# Walking an antibody across an AraC-family regulator

The target is an AraC family transcriptional regulator from Bacillota, or perhaps one domain of it. Proteins of this family typically bind DNA through helix-turn-helix motifs.

Target sequence: MDKIYIKIINKTEDYIEENKHRKITLEDVANNINLSPYHFHRLFTKYSKETLNQFVTRMKMERSAMFLVVNKDITITEIAYKYGYTSSSSYNKAFKKYYGVSPTEYRKARMEKL

The binder is an antibody Fv, a VH paired with a VL. H: marks heavy-chain residues and L: light-chain residues, each numbered sequentially along its chain as shown; target residues are called target residues.

Starting design, VH and VL: VH: EVQLQESGPSLVKPSQTLSLTCSVTGDPEWVLGLSWIRKFPGNKLEYMGYIFFDGETNYHPSLKSRISITRDTSKNQYYLQLNSVTTEDTATYYCASNNNYVWGAGTTVTVSS VL: DIVLTQSPATLSVTPGDSVSLSCRASQSISSLLHWYQQKSHESPRLLIKYASTLASGIPSRFSGSGSGTDFTLSINSVETEDFGMYFCQQVKGERPTFGGGTKLEIK

Modelled complex:
């Protein structure tokens, strides 16, 4: 049971990484592993403390933060679009909510520690 | 690849219980849901029900009072039991894995005196 | 349950003809529809998943389209091996259901 759930989560994470440039819905992640939205939702809420939307947002925040630091020249607007946000403003808001600082502040702090 | 094969009697008498087995080979742990589907004379399909890997079952409302779908994970087998059969239950019975898009070869069951 | 209505029930064609098969859902199922082919004495074979995605190993003469309630399977230049039954299946609902089928037969 737990082994099957881990495999499902890994496939969902791979899907999110491959599709980070767009909005990802319950239907999308369920279809990726050939489950109905009903069964994916029931499974996910049974074994996870976060909602699917929270999970996708966390994945995007963590991966974009890593990408920001590695790619010094990418603009905040470019990374916002890369991760499926319609504007740098919406990305900044989500990033600041998640990390407590702006993407620009985050990049600066991490590059000083390198 | 997941492979499925149905087995059981080809002839059952009215009022008896039809019992079929679906055997899974290849990658049996990746069968997330196992469905039973039947095809009537005249080529109409009926989705009879499923068992999901967490034990949830779901049955067609018209069959709910007389159908049972179970499994034995140690044997990689799934079972269909249909009670109180009539001649209208004559069909080809399939097991299918929806998440793998795989069907068994089917087994034809005739209900006759 | 979500009801799928397939039309026509029977379609008689000559090899080389192009055809379209219809599947209509009783409520919106977005793109959560699969198409299966079943030839005589065989188990069903997946042709199209999620309304429009061609399954692995299926010839490109098969295509699917539609979203919501109206779906179409198209076969461009029918070949002799294409004759048989075609079923749509919805996978939105808790319990998947099938359409009544379309028989593709030689004229």
């Amino acid at each position: 049971m737990d082994k099957i759930y881990i495999k499902i989560i890994n496939k969902t994470e791979d899907y999110i990484e491959e599709n980070k440039h767009r909005k990802i819905t319950l239907e999308d992640v369920a279809n990726n592993i050939n489950l109905s939205p009903y069964h994916f939702h029931r499974l996910f809420t049974k074994y996870s403390k976060e909602t699917l939307n929270q999970f996708v947002t966390r994945m995007k925040m963590e991966r974009s933060a890593m990408f920001l630091v590695v790619n010094k020249d990418i603009t905040i607007t470019e990374i916002a679009y890369k991760y499926g946000y319609t504007s740098s403003s919406s990305y900044n808001k989500a990033f600041k909510k998640y990390y407590g600082v702006s993407p620009t502040e985050y990049r600066k702090a991490r590059m000083e520690k390198l | 690849e997941v492979q499925l094969q149905e087995s059981g009697p080809s002839l059952v008498k009215p009022s008896q219980t039809l019992s079929l087995t679906c055997s899974v080979t290849g990658d049996p742990e990746w069968v997330l849901g196992l469905s039973w589907i039947r095809k009537f004379p005249g080529n109409k399909l009926e989705y009879m029900g499923y068992i999901f890997f967490d034990g949830e079952t779901n049955y067609h409302p018209s069959l709910k009072s007389r159908i049972s779908i179970t499994r034995d994970t140690s044997k990689n087998q799934y079972y269909l039991q249909l009670n109180s059969v009539t001649t209208e239950d004559t069909a080809t019975y399939y097991c299918a894995s929806n998440n793998n898009y795989v069907w068994g070869a089917g087994t034809t069951v005739t209900v006759s005196s | 349950d979500i009801v799928l209505t397939q039309s026509p029930a029977t379609l008689s064609v000559t090899p080389g003809d192009s055809v379209s098969l219809s599947c209509r859902a009783s409520q919106s199922i977005s793109s959560l529809l699969h198409w299966y082919q079943q030839k005589s004495h065989e188990s069903p074979r997946l042709l199209i998943k999620y309304a429009s995605t061609l399954a692995s190993g299926i010839p490109s003469r098969f295509s699917g389209s539609g979203s919501g309630t109206d779906f179409t399977l198209s076969i461009n230049s029918v070949e002799t091996e294409d004759f048989g039954m075609y079923f749509c299946q919805q996978v939105k609902g808790e319990r998947p259901t099938f359409g009544g089928g379309t028989k593709l037969e030689i004229k």

Structures and outcomes alike are computed: "better" and "worse" describe predicted interface quality, and no experiment stands behind them.

The starting design sat on a helical surface with a short loop, N34 to S36, in its middle. The heavy chain covered most of it. H:W30, H:L32 and H:F53 lay against a greasy patch that included target I4, I8 and L43, while H:F52 touched target L35 and H39. H:D54 and H:E56 formed salt bridges with target R42, and H:N99 and H:Y101 held target N34. The light chain reached target E27, N31, P37 and Y38.

Each trial changed the parent sequence, meaning the best design so far. Replacements were carried forward only when the trial ranked better than that parent.

## Trial 1: F to T at position H:52, E to Y at position L:94

This pair of replacements ranked far worse, so the parent sequence stayed as it was. H:F52 had rested on target L35 and H39, and L:E94 on target Y38. With both changed, the model gave no trustworthy placement for either new residue. Threonine is smaller and more polar than phenylalanine, which may have suited target L35 poorly, but the trial cannot separate the two changes.

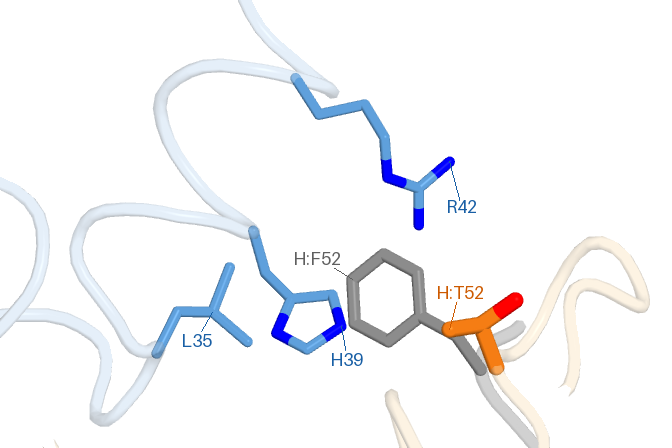
H:F52T laid onto the earlier design's pose, with the old side chain gray, the new one orange, and target L35, H39 and R42 blue. In every panel, a dashed line is a polar contact in that particular model; a bond that most other predictions lack is treated as absent in the text.

## Trial 2: D to K at position H:27, N to T at position H:99

By the model, this version was far less likely to bind, and neither replacement was kept. H:D27 had only grazed target K7; H:N99 had packed against target N34 and hydrogen-bonded to it through its own backbone. Neither contact could be read reliably afterwards. Lysine at H:27 put a positive charge near positive target K7, a plausible source of repulsion, though the blame could equally lie at H:99.

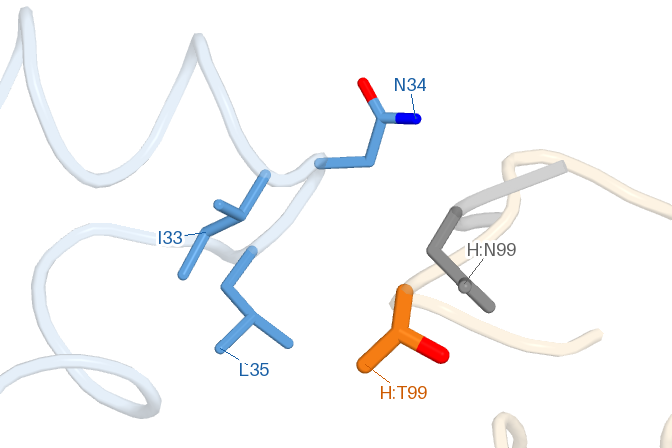
H:N99T beside target I33, N34 and L35.

## Trial 3: F to Q at position H:52, K to L at position L:92

The double replacement was predicted to diminish binding severely, and the parent sequence was retained. H:F52 had again been the residue against target L35 and H39, whereas L:K92 had made only marginal contact with target S36. The new interface was too uncertain to interpret. Glutamine's polar side chain was probably a poor substitute for a nonpolar ring here, with L:92 as a possible contributor.

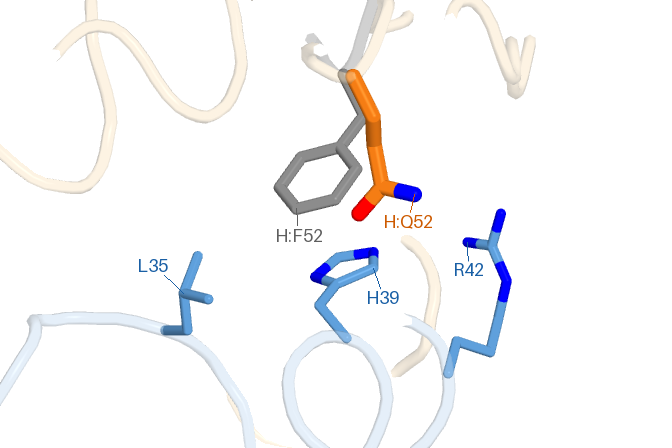
H:F52Q beside target L35, H39 and R42.

## Trial 4: F to L at position H:53, Y to W at position H:101

These replacements ranked worse, and neither was carried forward. H:L53 still touched target M1, I4 and L43, and picked up Y5, but lost I8. H:W101 no longer held target N34, which H:Y101 had both packed against and hydrogen-bonded. H:F52 also lost target L35. Leucine is smaller than phenylalanine and may have filled the greasy patch less well, but the loss at H:101 came in the same trial.

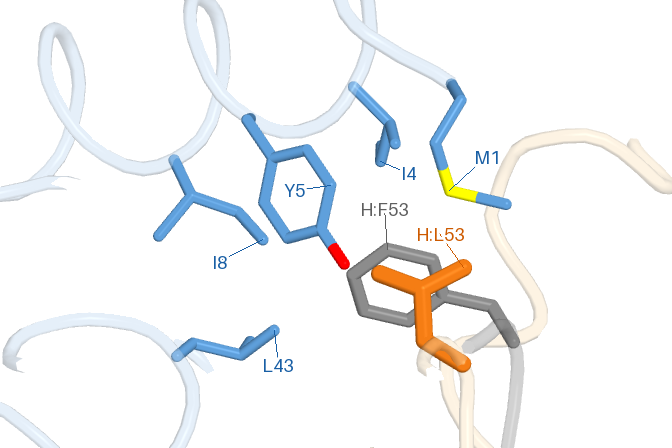
H:F53L beside target M1, I4, Y5, I8 and L43.

## Trial 5: Y to F at position H:101, E to L at position L:94

Predicted binding was about the same, so the parent sequence did not change. H:F101 kept its packing on target N34 but, lacking tyrosine's hydroxyl, gave up the hydrogen bond. L:L94 still rested on target Y38. Elsewhere, L:Y50 gained a hydrogen bond to target N34, which may have offset the one lost.

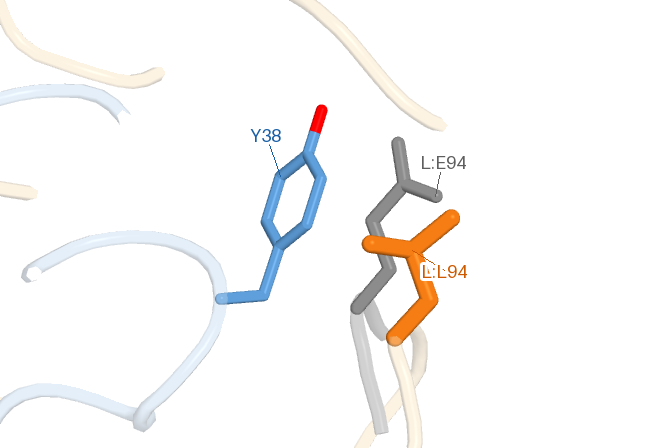
L:E94L beside target Y38.

## Trial 6: F to Y at position H:52, N to S at position H:99

Here the model predicted much worse binding, and the parent sequence stood. The contacts at stake were H:F52 on target L35 and H39, and H:N99 on target N34. Neither new residue was placed with confidence. Tyrosine keeps the aromatic ring but adds a polar hydroxyl, which may have fitted badly beside target L35; serine at H:99 remains an equally open explanation.

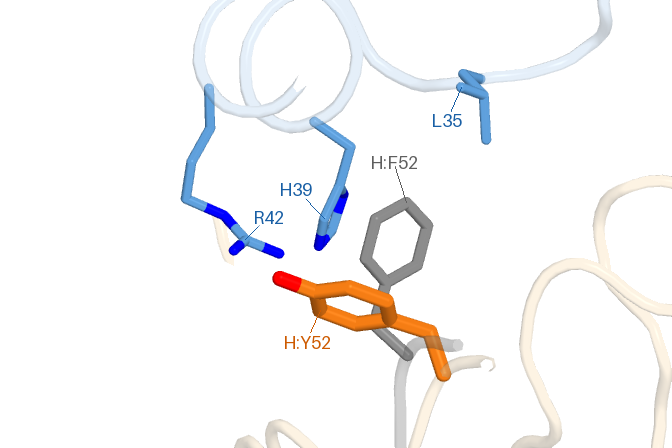
H:F52Y laid onto the earlier design's pose, with target L35, H39 and R42.

## Trial 7: L to I at position H:32, F to Y at position H:53

This combination ranked worse and was set aside. H:I32 kept target I8 and L35 and added I4, so its own contacts do not account for the drop. H:Y53 lost target M1 and I8 while gaining Y47. Tyrosine's added polarity may have been unwelcome in the greasy patch. H:F52 also lost target L35, and L:L32 lost E27.

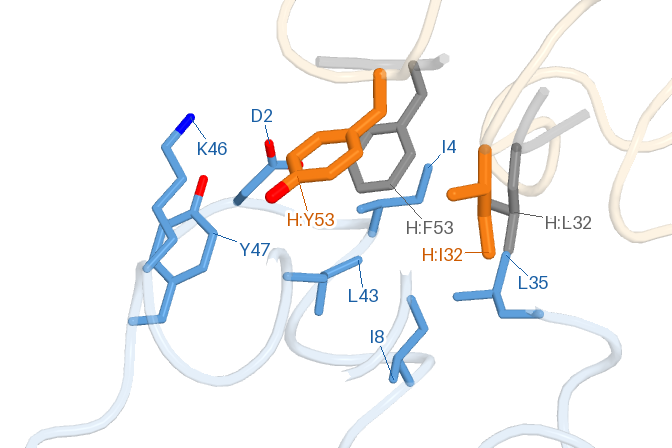
H:F53Y and H:L32I beside target D2, I4, I8, L35, L43, K46 and Y47.

## Trial 8: E to D at position H:29, N to T at position H:99

The outcome was a large predicted loss of binding, leaving the parent sequence in place. H:E29 had formed a salt bridge with target K3, and H:N99 had held target N34. Aspartate keeps the negative charge on a shorter side chain, so its reach may have suffered. The modelled contacts were too unsure to test that, or to tell it apart from an effect of threonine at H:99.

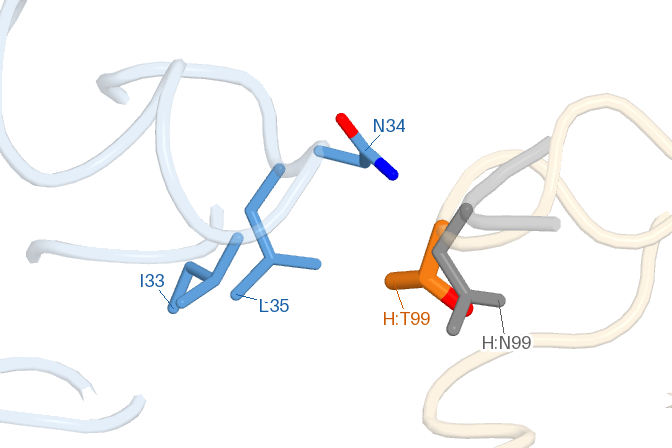
H:N99T beside target I33, N34 and L35.

## Trial 9: G to L at position H:33, E to R at position L:94

Together these replacements were predicted to boost binding, and both entered the parent sequence. H:G33 had made no steady contact with the target; H:L33 packed on target H39, probably because leucine supplies a side chain that glycine lacks. L:R94 kept the packing on target Y38 and added a hydrogen bond to it. H:L32 gained target I4 and L43, and H:F53 gained K46, while L:L32 lost P37. The two changes were not tested apart.

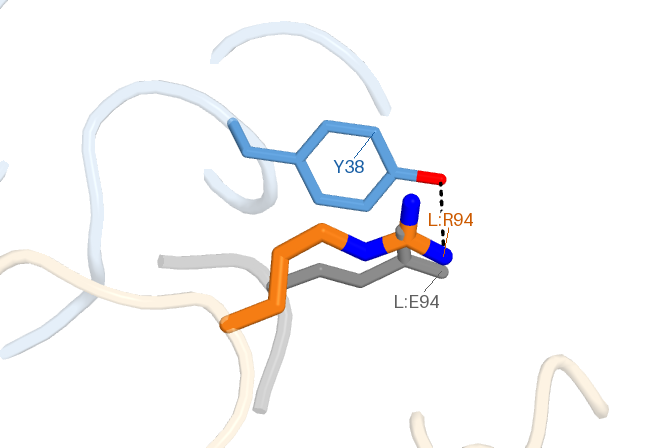
L:E94R beside target Y38.

## Trial 10: Y to K at position H:50, R to L at position L:94

Against the new parent sequence, this trial ranked far worse, and L:R94 was retained along with H:Y50. Both parent residues had paired packing with a hydrogen bond, H:Y50 to target H39 and L:R94 to target Y38. Leucine's side chain cannot hydrogen-bond, and lysine has no aromatic ring, so both contacts were probably weakened. The uncertain model did not show which mattered more.

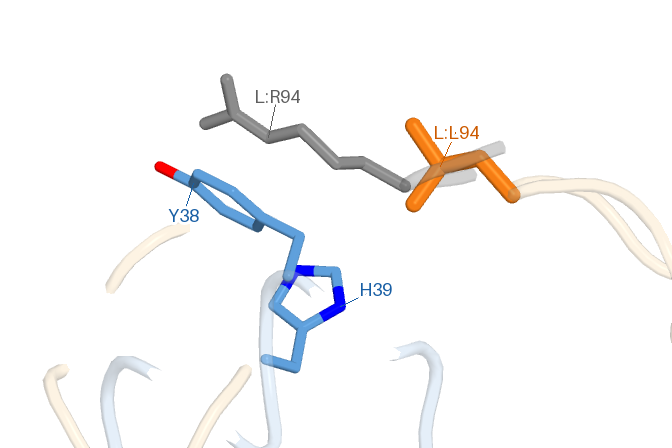
L:R94L beside target Y38 and H39.

## Trial 11: Y to R at position H:101, L to F at position L:32

The model saw little difference, so neither replacement was adopted. H:R101 preserved both the packing and the hydrogen bond to target N34. L:F32 kept target E27 and also reached N31 and P37, as its larger ring might allow. Those gains came with losses on the heavy chain: H:L32 left target L43, and H:F53 left I4.

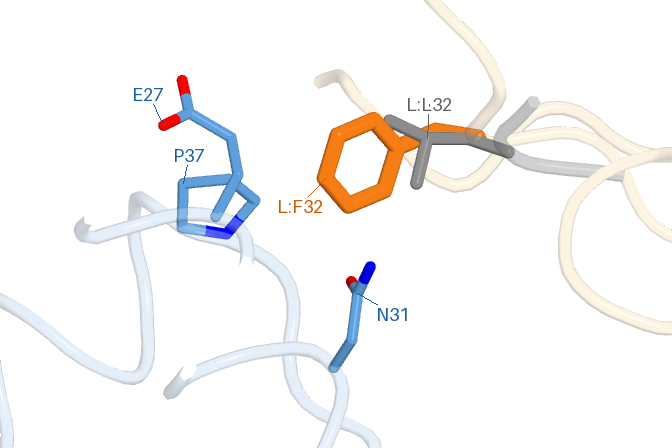
L:L32F beside target E27, N31 and P37.

## Trial 12: L to M at position H:32, L to P at position H:33

These neighboring replacements made the design far less likely to bind, by the model, and the parent sequence was kept. H:L32 had packed on target I4, I8, L35 and L43; H:M32 retained only a weak touch on L35. H:P33 likewise hardly met target H39. Proline is rigid and may have disturbed the loop, though methionine changed at the same time. H:F52 also lost target L35.

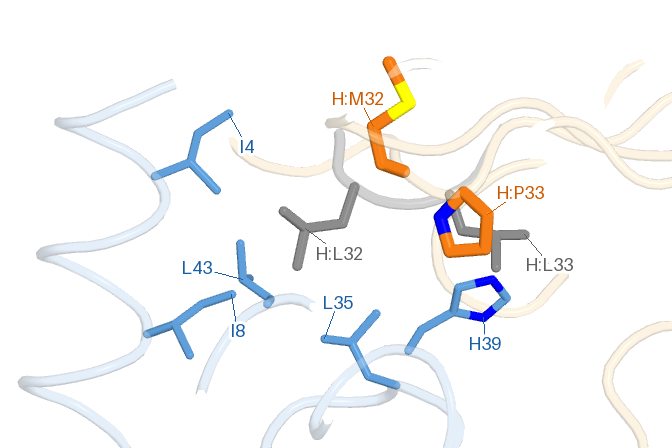
H:L32M and H:L33P beside target I4, I8, L35, H39 and L43.

## Trial 13: E to L at position H:29, N to I at position H:99

This design ranked worse, and both original residues stayed. In this parent sequence H:E29 formed a salt bridge with target K7; H:L29 gave that up for packing on target K3, I4 and K7. H:I99 lost the backbone hydrogen bond to target N34 and made only faint contact there, and H:Y101 lost its hydrogen bond to N34 too. A bulky nonpolar residue probably suited polar N34 poorly.

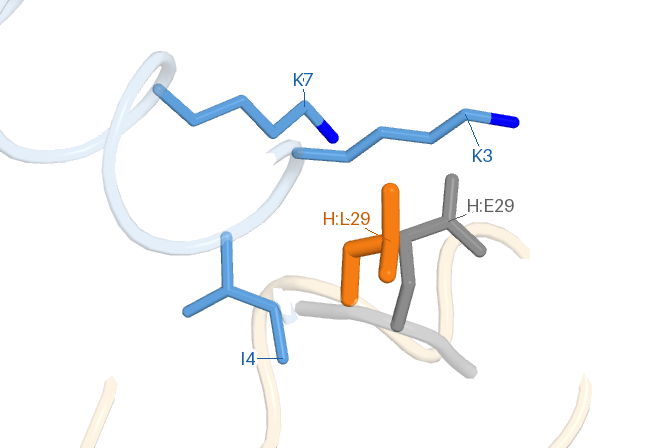
H:E29L beside target K3, I4 and K7.

## Trial 14: F to M at position H:52, E to D at position H:56

This pair was predicted to bind better, and both replacements joined the parent sequence. H:M52 kept target H39 and gained L43, while giving up L35 and R42. H:D56 exchanged hydrogen bonds to target Y38 and H39 for a salt bridge with R42, a natural match of opposite charges. H:W30 gained target I33 and H:F53 gained I8, but H:D27 lost its salt bridge with K7, and H:L32 lost I4 and L43. The credit belongs to the pair.

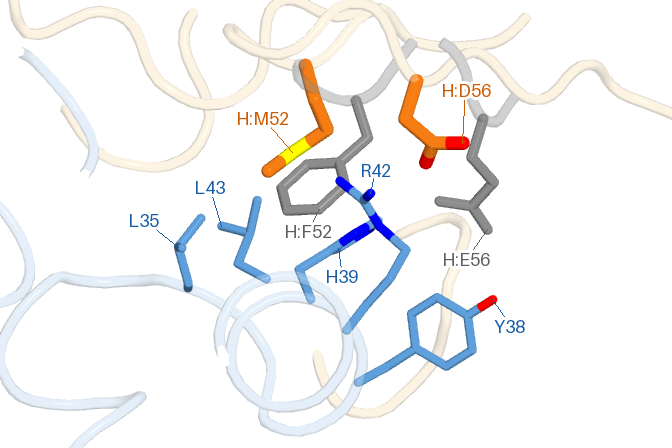
H:F52M and H:E56D beside target L35, Y38, H39, R42 and L43.

## Trial 15: L to I at position H:33, Y to L at position H:50

The model ranked this version worse, and the parent sequence was unchanged. H:I33 kept target H39 and added L35, so the loss is not evident at that position. H:L50, without tyrosine's ring, hardly touched target H39. H:D54 also lost its packing on target L43, and L:R94 its hydrogen bond to Y38.

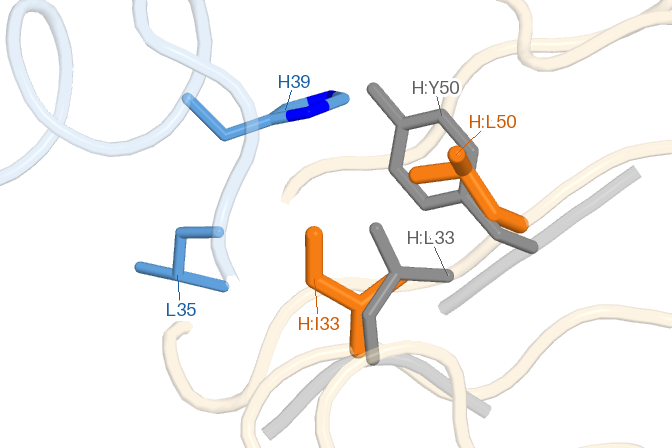
H:L33I and H:Y50L beside target L35 and H39.

## The best design

The overall best was the design from trial 14, predicted to bind far better than the start, with a moderately confident interface. It carries four replacements: G to L at position H:33, F to M at position H:52, E to D at position H:56, and E to R at position L:94.

Final design, VH and VL: VH: EVQLQESGPSLVKPSQTLSLTCSVTGDPEWVLLLSWIRKFPGNKLEYMGYIMFDGDTNYHPSLKSRISITRDTSKNQYYLQLNSVTTEDTATYYCASNNNYVWGAGTTVTVSS VL: DIVLTQSPATLSVTPGDSVSLSCRASQSISSLLHWYQQKSHESPRLLIKYASTLASGIPSRFSGSGSGTDFTLSINSVETEDFGMYFCQQVKGRRPTFGGGTKLEIK

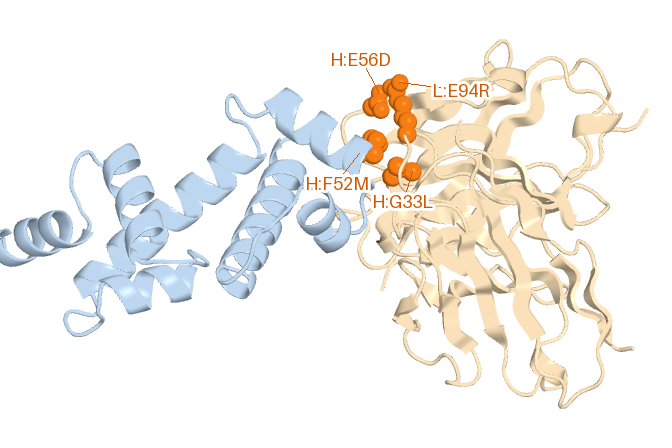
The whole final complex, target pale blue and binder pale orange, with side chains that differ from the start as orange spheres.

## What this target wants from a binder

The predictions favor a nonpolar center on the heavy chain. At H:53, phenylalanine outranked designs with leucine or tyrosine against target I4, I8 and L43. At H:32, leucine was in every favored design; those with isoleucine or methionine fell behind. Position H:52 seems to want a nonpolar side chain: methionine came with a gain, while threonine, glutamine and tyrosine came with large losses. At H:33, leucine is favored over isoleucine and proline, and at H:50 tyrosine over lysine and leucine, both beside target H39.

Around that center, charge and polarity appear to help. Acidic H:D54 and H:D56 face target R42, and L:R94 meets target Y38. Glutamate at H:29 outranked designs with aspartate or leucine, although its lysine partner shifted and is absent from the final contacts. Asparagine at H:99 is best left alone: threonine, serine and isoleucine all appeared in losing designs. H:101 is more tolerant, since phenylalanine and arginine roughly held level, while tryptophan lost target N34.

The predictions advise against polar side chains at H:52, lysine at H:50 and proline at H:33. Because every trial changed two positions at once, these are preferences to test singly, not settled rules.